# A nanobody against an ester cyclase, mutation by mutation

Our target is an ester cyclase from the Terrabacteria group, or possibly one domain of it.

Here is its sequence: MSTEENKDLVQRYIATWNSGDLEGMAEFWSPDMVHHTRMGSHGFESVLTIVSDFMRAFPDLRFTIEDILADGDRVATRMTATGTHTGSYMGKEATGNKVSCSVFGVARVQDGKLVEHWGVTDELHLMEQVGLVPEEYLAAMA

Our binder is a nanobody that starts as: DVQLQASGGGSVQAGGSLRLSCVASQNRILRLLGGWYRQVPGSQRERVALIILKHPKYAGSVEGRFTISRDNAKNSIYLQMNNLKPEDSAVYYCRAFRLNDYWGQGTQVTVSS

The two are predicted to dock like this:
């Protein structure tokens, strides 16, 4: 697939996520996909769990693509994620707070599917917004 | 309240066949990820087969002998078990994952020599 086709695939995937269609999102994933995070490597089943945890914590979760670049079979995105904290997140019960954070990722595309992904969410910023950062650390970061 | 009901277990001689069924009480629960796991007393539950959307995956020990399938209209998944061996004897549990993880109560499969 061309780099333009690969970018289009990722844009459609993000649009499907923004519609709340979990089954539709999973149709973009290769059954043998590998997703890399700070917690290690995750297969299809683990990715479903990770996605589901975020959707429960932030049911109105929405991504805006700020930048999208492609080279070869890779697509890089810089995104803004927004939502409202209405479910449990990292043990913190719902606060009702609106949240916004950066999300970066690189996806590898093969045969019209996402086969590999490296993702980073600005989790510190997200944790600040829901009250999970201890006061002494907030003071140190000022 | 979601429930999964597994059935179709029984006793069979080695080389025989059984078909397990798992029915979900709610629509769409088995549409994303469904699966069969098995457990013998004293061991951890082990994965036998998964069906993720329309893509089946199998444990190496059952590949070629077992077939997982899904019928979305009946909210069901199935496990066709052919050429059964005594080592396939276990309680078989069905699983579904959609936002939450759901398990059935299990059905006993016993394969005699």
């Amino acid at each position: 697939m061309s780099t333009e086709e690969n970018k289009d695939l990722v844009q459609r995937y993000i649009a499907t996520w923004n519609s709340g269609d979990l089954e539709g999102m999973a149709e973009f994933w290769s059954p043998d996909m590998v997703h890399h995070t700070r917690m290690g490597s995750h297969g299809f089943e683990s990715v479903l769990t990770i996605v589901s945890d975020f959707m429960r914590a932030f049911p109105d979760l929405r991504f805006t693509i700020e930048d999208i670049l492609a080279d070869g079979d890779r697509v890089a995105t810089r995104m803004t994620a927004t939502g409202t904290h209405t479910g449990s997140y990292m043990g913190k019960e719902a606060t009702g707070n609106k949240v916004s954070c950066s999300v970066f990722g690189v996806a590898r595309v093969q045969d019209g599917k996402l086969v590999e992904h490296w993702g980073v969410t600005d989790e510190l910023h997200l944790m600040e917004q829901v009250g999970l950062v201890p006061e002494e650390y907030l003071a140190a970061m000022a | 309240d979601v429930q999964l009901q597994a059935s179709g277990g029984g006793s069979v001689q080695a080389g025989g066949s059984l078909r397990l069924s798992c029915v979900a009480s709610q629509n769409r629960i088995l549409r994303l990820l469904g699966g069969w796991y098995r457990q013998v007393p004293g061991s951890q539950r082990e994965r036998v087969a998964l069906i993720i959307l329309k893509h089946p995956k199998y444990a190496g020990s059952v590949e070629g002998r077992f077939t997982i399938s899904r019928d979305n209209a009946k909210n069901s998944i199935y496990l066709q078990m052919n050429n059964l061996k005594p080592e396939d004897s276990a309680v078989y549990y069905c699983r579904a994952f959609r936002l939450n993880d759901y398990w059935g109560q299990g059905t006993q499969v016993t394969v005699s020599s």

The site is mostly helical. The target's L22, A26, F44, L48 and M55 offer hydrophobic surface, with acidic E23, E27 and E45 and basic R56 around them. A loop contributes P31 and D32.

All structures and outcomes here are computed, so they predict binding and do not measure it. Both chains are numbered sequentially, without an antibody numbering scheme. Mutations are always in the binder, and we compare each variant with the incumbent, the best design so far.

## R to I at position 31, L to V at 33, I to R at 52

This variant ranks worse than the start, and the model cannot place it reliably. In the starting binder, CDR1's R31 grazes the target's E23, L33 rests against its E45 and L48, and CDR2's I52 meets its F44. Shortening one hydrophobic side chain and putting charge on another may weaken that packing.

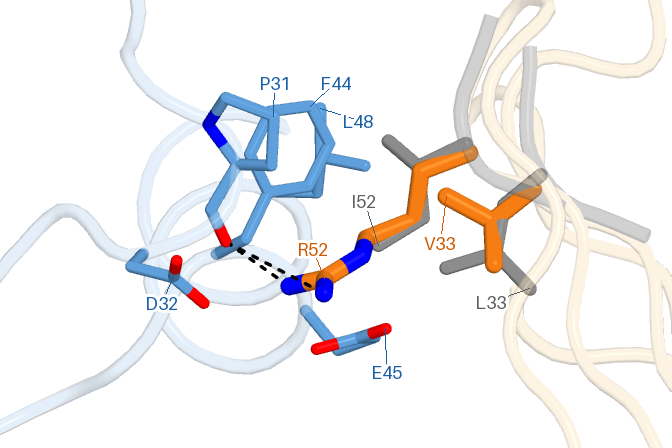
Binder mutations I to R at position 52 and L to V at 33 near target F44, E45 and L48, with old side chains gray, new ones orange and target residues blue. Here and below, any dashes link polar atoms that lie close in one sampled model; the description keeps to bonds found in a majority of the models.

## L to V at position 53, R to F at 98

The pair is computed to be unfavorable, with no dependable binding geometry. The binder's L53 lies against target A26 and E27, which valine may struggle to reach. In CDR3, phenylalanine cannot keep R98's salt bridge to target E23, though we cannot say which mutation matters.

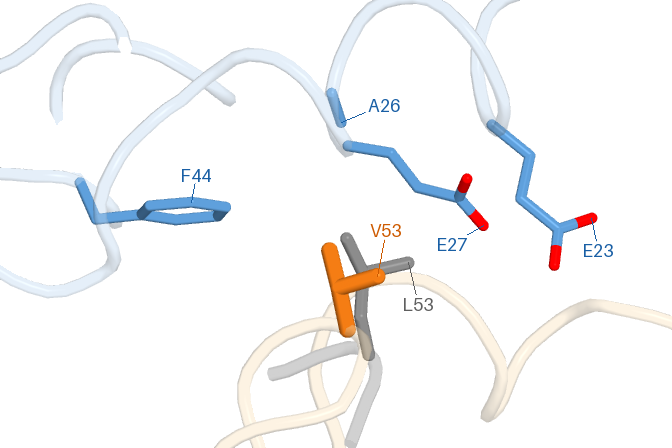
L to V at position 53, with target A26, E27 and F44.

## K to I at position 57, F to H at 97, L to W at 99

This one comes out behind in the prediction, its placement uncertain. Isoleucine removes the charge that pairs binder K57 with target D32. Histidine is more polar than F97, which covers target L48, T49 and S52, and tryptophan may crowd L99's spot beside target L22 and M55.

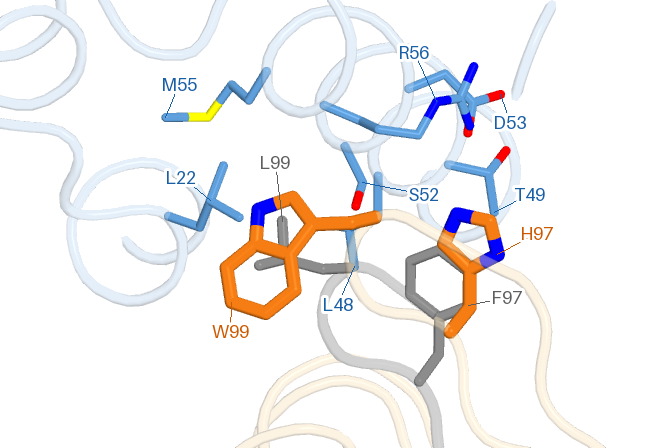
L to W at position 99 and F to H at 97, with target L22, L48, S52 and M55.

## L to F at position 32, H to W at 55

Together these are predicted to be deleterious, and no trustworthy pose emerges. The binder's L32 nestles against target L22, E23 and L48, while its H55 touches target P31. Larger rings may not fit one or both places.

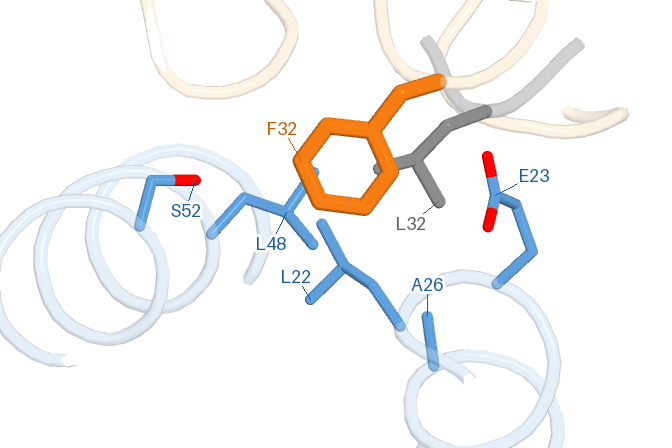
L to F at position 32, with target L22, E23 and L48.

## L to I at position 33, L to E at 99

The prediction is neutral, so the starting design stays. Binder I33 keeps target E45 and L48 and adds F44. Binder E99 only brushes target L22 and S52, giving up leucine's contact with M55 and the backbone hydrogen bond to R56. The framework's R47 also loses its salt bridge to target E45. Gains and losses may cancel.

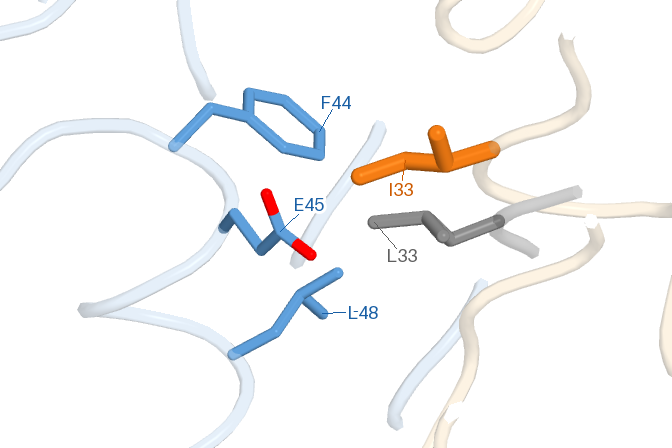
L to I at position 33, with target F44, E45 and L48.

## R to H at position 31, L to I at 32

This variant ranks better and becomes the incumbent. Binder H31 settles against target E23, which arginine hardly reached, although binder R98 loses its packing there. Binder I32 retains target L22, E23 and L48. A closer fit of CDR1 is plausible, but the credit belongs to the pair.

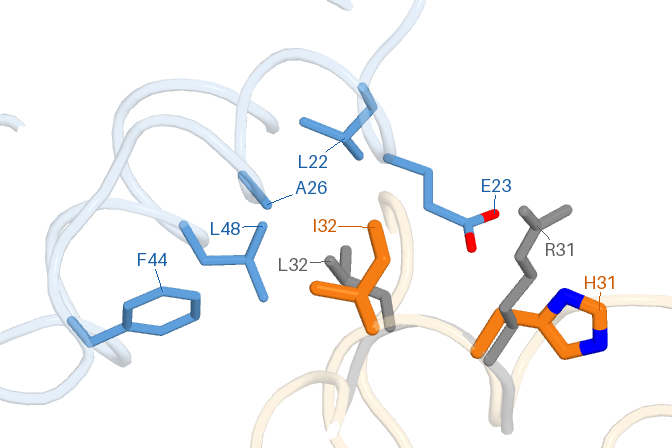
L to I at position 32 and R to H at 31, with target L22, E23 and L48.

## H to N at position 31, L to K at 53, L to Y at 99

The trio comes out far behind in the prediction and cannot be docked with confidence. Asparagine drops the ring lying against target E23, lysine brings charge to target A26 and E27, and tyrosine adds bulk beside target S52 and R56. Any of these could disturb the fit.

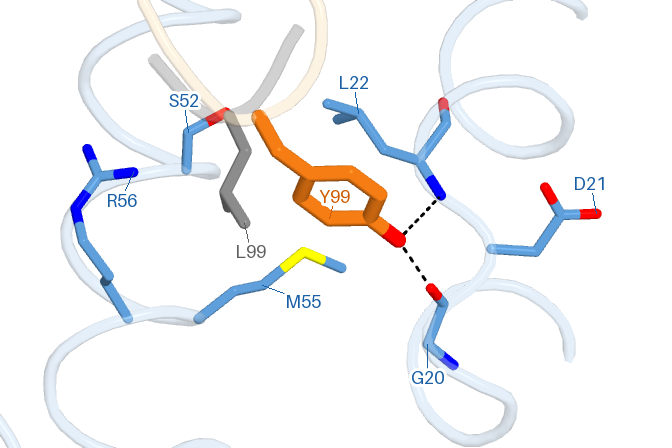
L to Y at position 99, with target L22, S52, M55 and R56.

## K to R at positions 54 and 57

These are predicted to be neutral, and the incumbent stands. Binder K54 has no stable partner, whereas R54 forms a salt bridge with target E27 but approaches the positive K113. Binder R57 keeps the bridge to target D32 while losing lysine's packing and hydrogen bond with P31. Those costs may offset the new bridge.

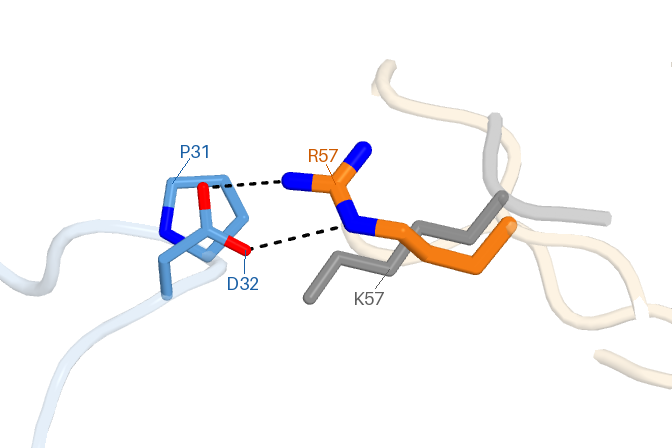
K to R at position 57, with target P31 and D32.

## I to V at position 32, I to V at 52, L to Y at 99

This combination is computed to be strongly unfavorable, leaving the pose unresolved. Each valine removes a carbon from a hydrophobic contact, at target L22 and L48 for position 32 and target F44 for position 52. Tyrosine at 99 again accompanies a large drop, but is never tested alone.

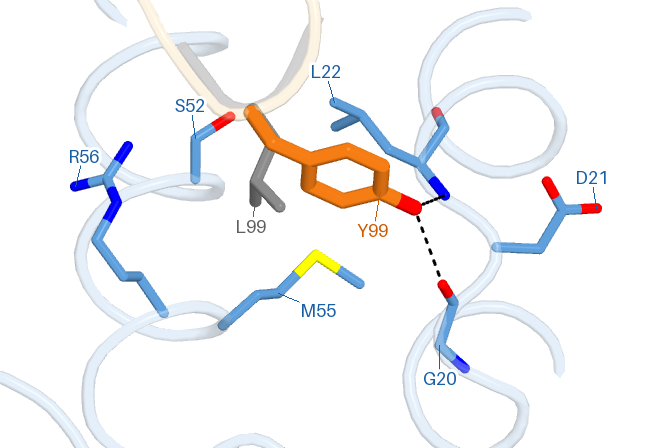
L to Y at position 99, beside target L22, S52 and R56.

## L to M at position 53, K to R at 57, F to Y at 97

These come out ahead in the prediction, and all are carried forward. Flexible binder M53 keeps target A26 and E27 and also reaches F44. Binder Y97 preserves the ring's contacts with target L48, T49 and S52 and adds a hydrogen bond to R56. Binder R57 only skims target P31 and D32 here, so the other mutations are likelier sources of the gain.

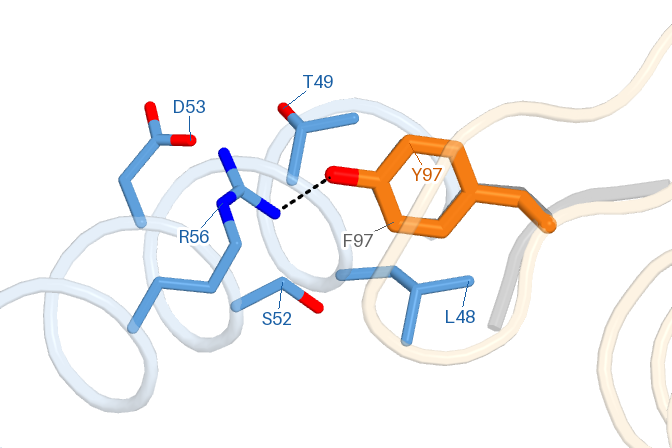
F to Y at position 97, with target L48, T49, S52 and R56.

## K to R at position 54, H to S at 55, D to E at 101

The set is predicted to be beneficial, giving us a new incumbent. Binder R54 again bridges to target E27 near K113, and the smaller S55 still touches target P31. Neither residue at 101 makes a lasting contact. Since R54 appeared earlier without a net gain, its value may depend on its neighbors.

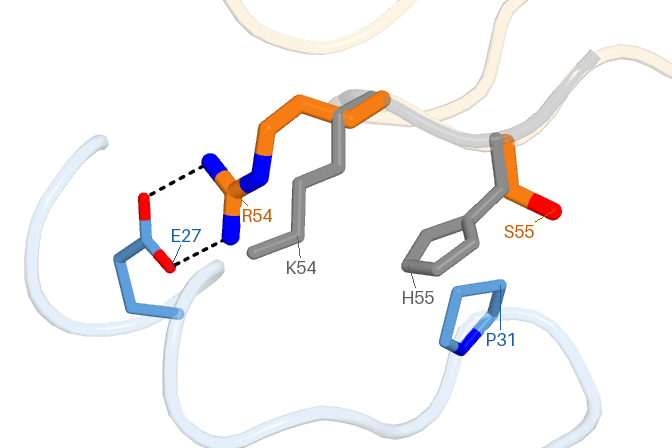
H to S at position 55 and K to R at 54, with target E27 and P31.

## S to G at position 55, R to Y at 57

This variant ranks far worse, with no credible placement. In the incumbent, S55 touches target P31 and R57 now bridges to target D32. Glycine has no side chain and tyrosine no charge, so CDR2 may lose its hold on that loop.

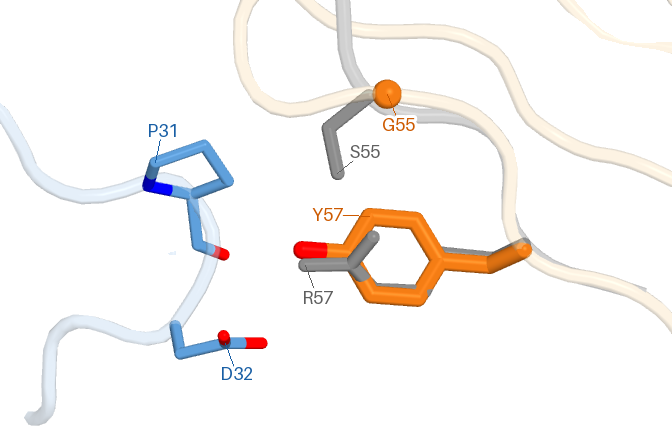
R to Y at position 57 and S to G at 55, laid onto the earlier design's pose beside target P31 and D32.

## L to E at position 50, R to Y at 98

The pair is computed to be favorable, and both join the incumbent. Binder Y98 trades the salt bridge with target E23 for packing against L22, and binder R57 gains a hydrogen bond to target P31's backbone. Yet binder E50, whose predecessor scarcely met target E45, puts like charges together, and binder R47 loses its bridge there. The new packing may outweigh this, but the contacts do not explain any benefit from E50.

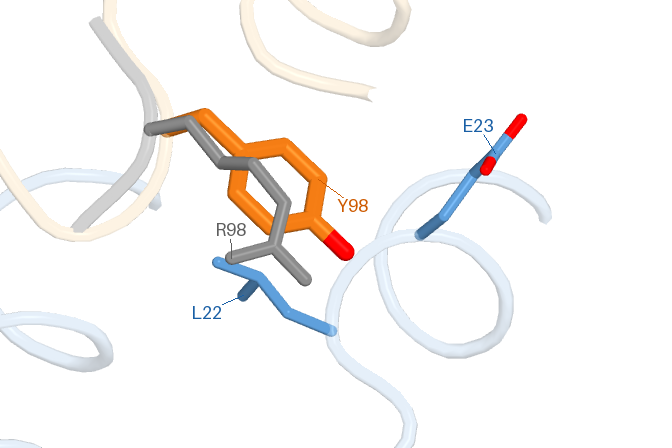
R to Y at position 98, with target L22 and E23.

## I to M at position 52, R to N at 57, R to G at 95

The prediction puts this variant far behind and offers no reliable pose. The binder gives up the arginines that pair with target D32 and E45, and reshapes the side chain against target P31 and F44. Losing both salt bridges is a plausible cause.

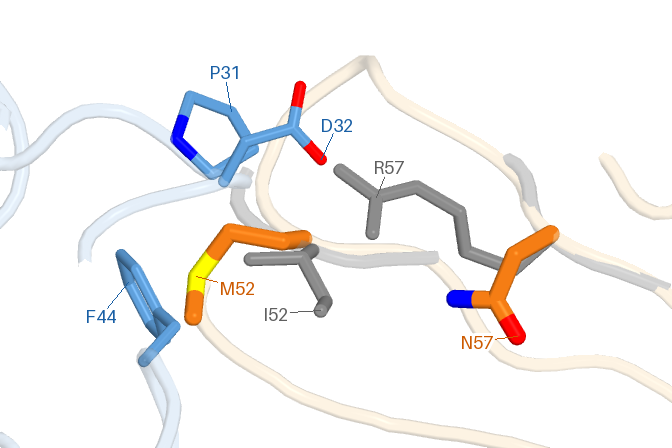
I to M at position 52 and R to N at 57, laid onto the earlier design's pose near target P31, D32 and F44.

## I to Y at position 32, I to Y at 52, L to N at 99

These are predicted to be strongly deleterious. Binder Y32 loses target F44, which I32 reaches in the incumbent, while Y52 retains target P31 and F44. Binder N99 hydrogen-bonds to target S52 but abandons L22, M55 and R56. Binder L33 also leaves target L48. Despite new contacts from binder M53 and Y97, the hydrophobic center appears to fit less well.

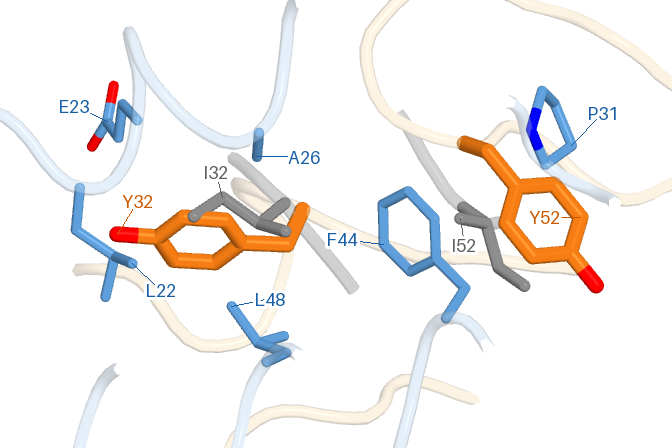
I to Y at positions 32 and 52, with target L22, P31, F44 and L48.

## R to M at position 28, I to Q at 52, L to P at 99

This variant ranks far worse, and its position is uncertain. Methionine cannot keep binder R28's salt bridge to target E23, and glutamine brings a polar group to target F44. Proline may bend CDR3 where its backbone hydrogen-bonds to target R56.

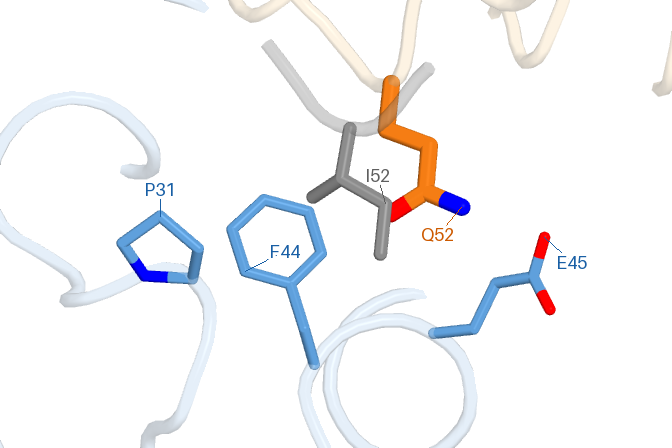
I to Q at position 52, with target P31, F44 and E45.

## I to M at position 52, R to S at 95

The pair comes out behind in the prediction. Binder M52 keeps target F44 but loses P31, S95 cannot replace the salt bridge to target E45, and R57 loses its hydrogen bond to target P31. The drop is milder than when 57 also changed, hinting that its arginine helps, though position 95 differs too.

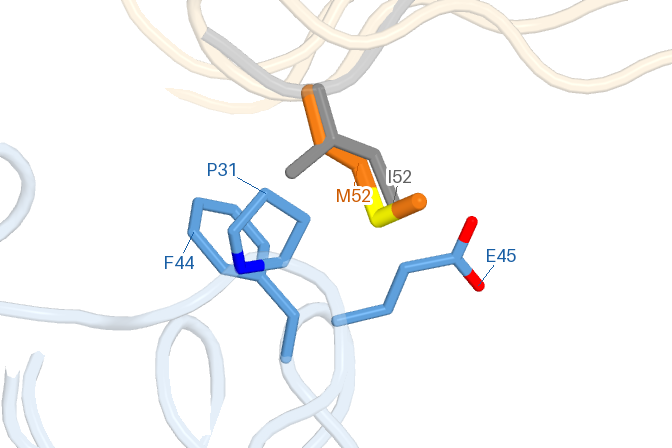
I to M at position 52, beside target P31 and F44.

## The design and its target

The overall best is the incumbent formed by L to E at position 50 and R to Y at 98. It also carries H31, I32, M53, R54, S55, R57, Y97 and E101. It ranks far better than the start, with a confidently predicted interface.

Its sequence is: DVQLQASGGGSVQAGGSLRLSCVASQNRILHILGGWYRQVPGSQRERVAEIIMRSPRYAGSVEGRFTISRDNAKNSIYLQMNNLKPEDSAVYYCRAYYLNEYWGQGTQVTVSS

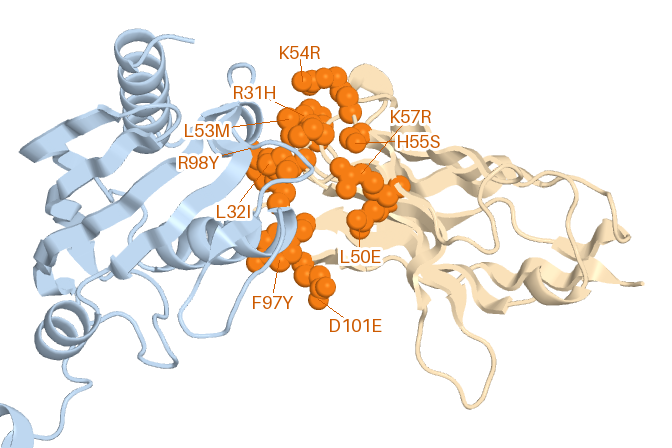
The final complex, with the target pale blue, the binder pale orange and side chains that differ from the start as orange spheres.

So what does this target want? The predictions favor medium-sized aliphatic side chains at the center: binder I32, L33, I52 and M53 over target L22, A26, F44 and L48. They favor tyrosines at 97 and 98, against target L48 and L22 respectively. Leucine at 99 serves target M55, although a variant with glutamate there holds level.

Around the edge, they favor binder arginines facing target acids: R28 with E23, R54 with E27, R57 with D32 and R95 with E45. Binder H31 adds a hydrogen bond to target E23.

The predictions argue against shrinking binder positions 32 and 52 or making them aromatic, putting charged or polar groups at 52, placing large rings or proline at 99, and removing the charge at 57 or 95. Every variant combines mutations, so these preferences are inferences from combinations.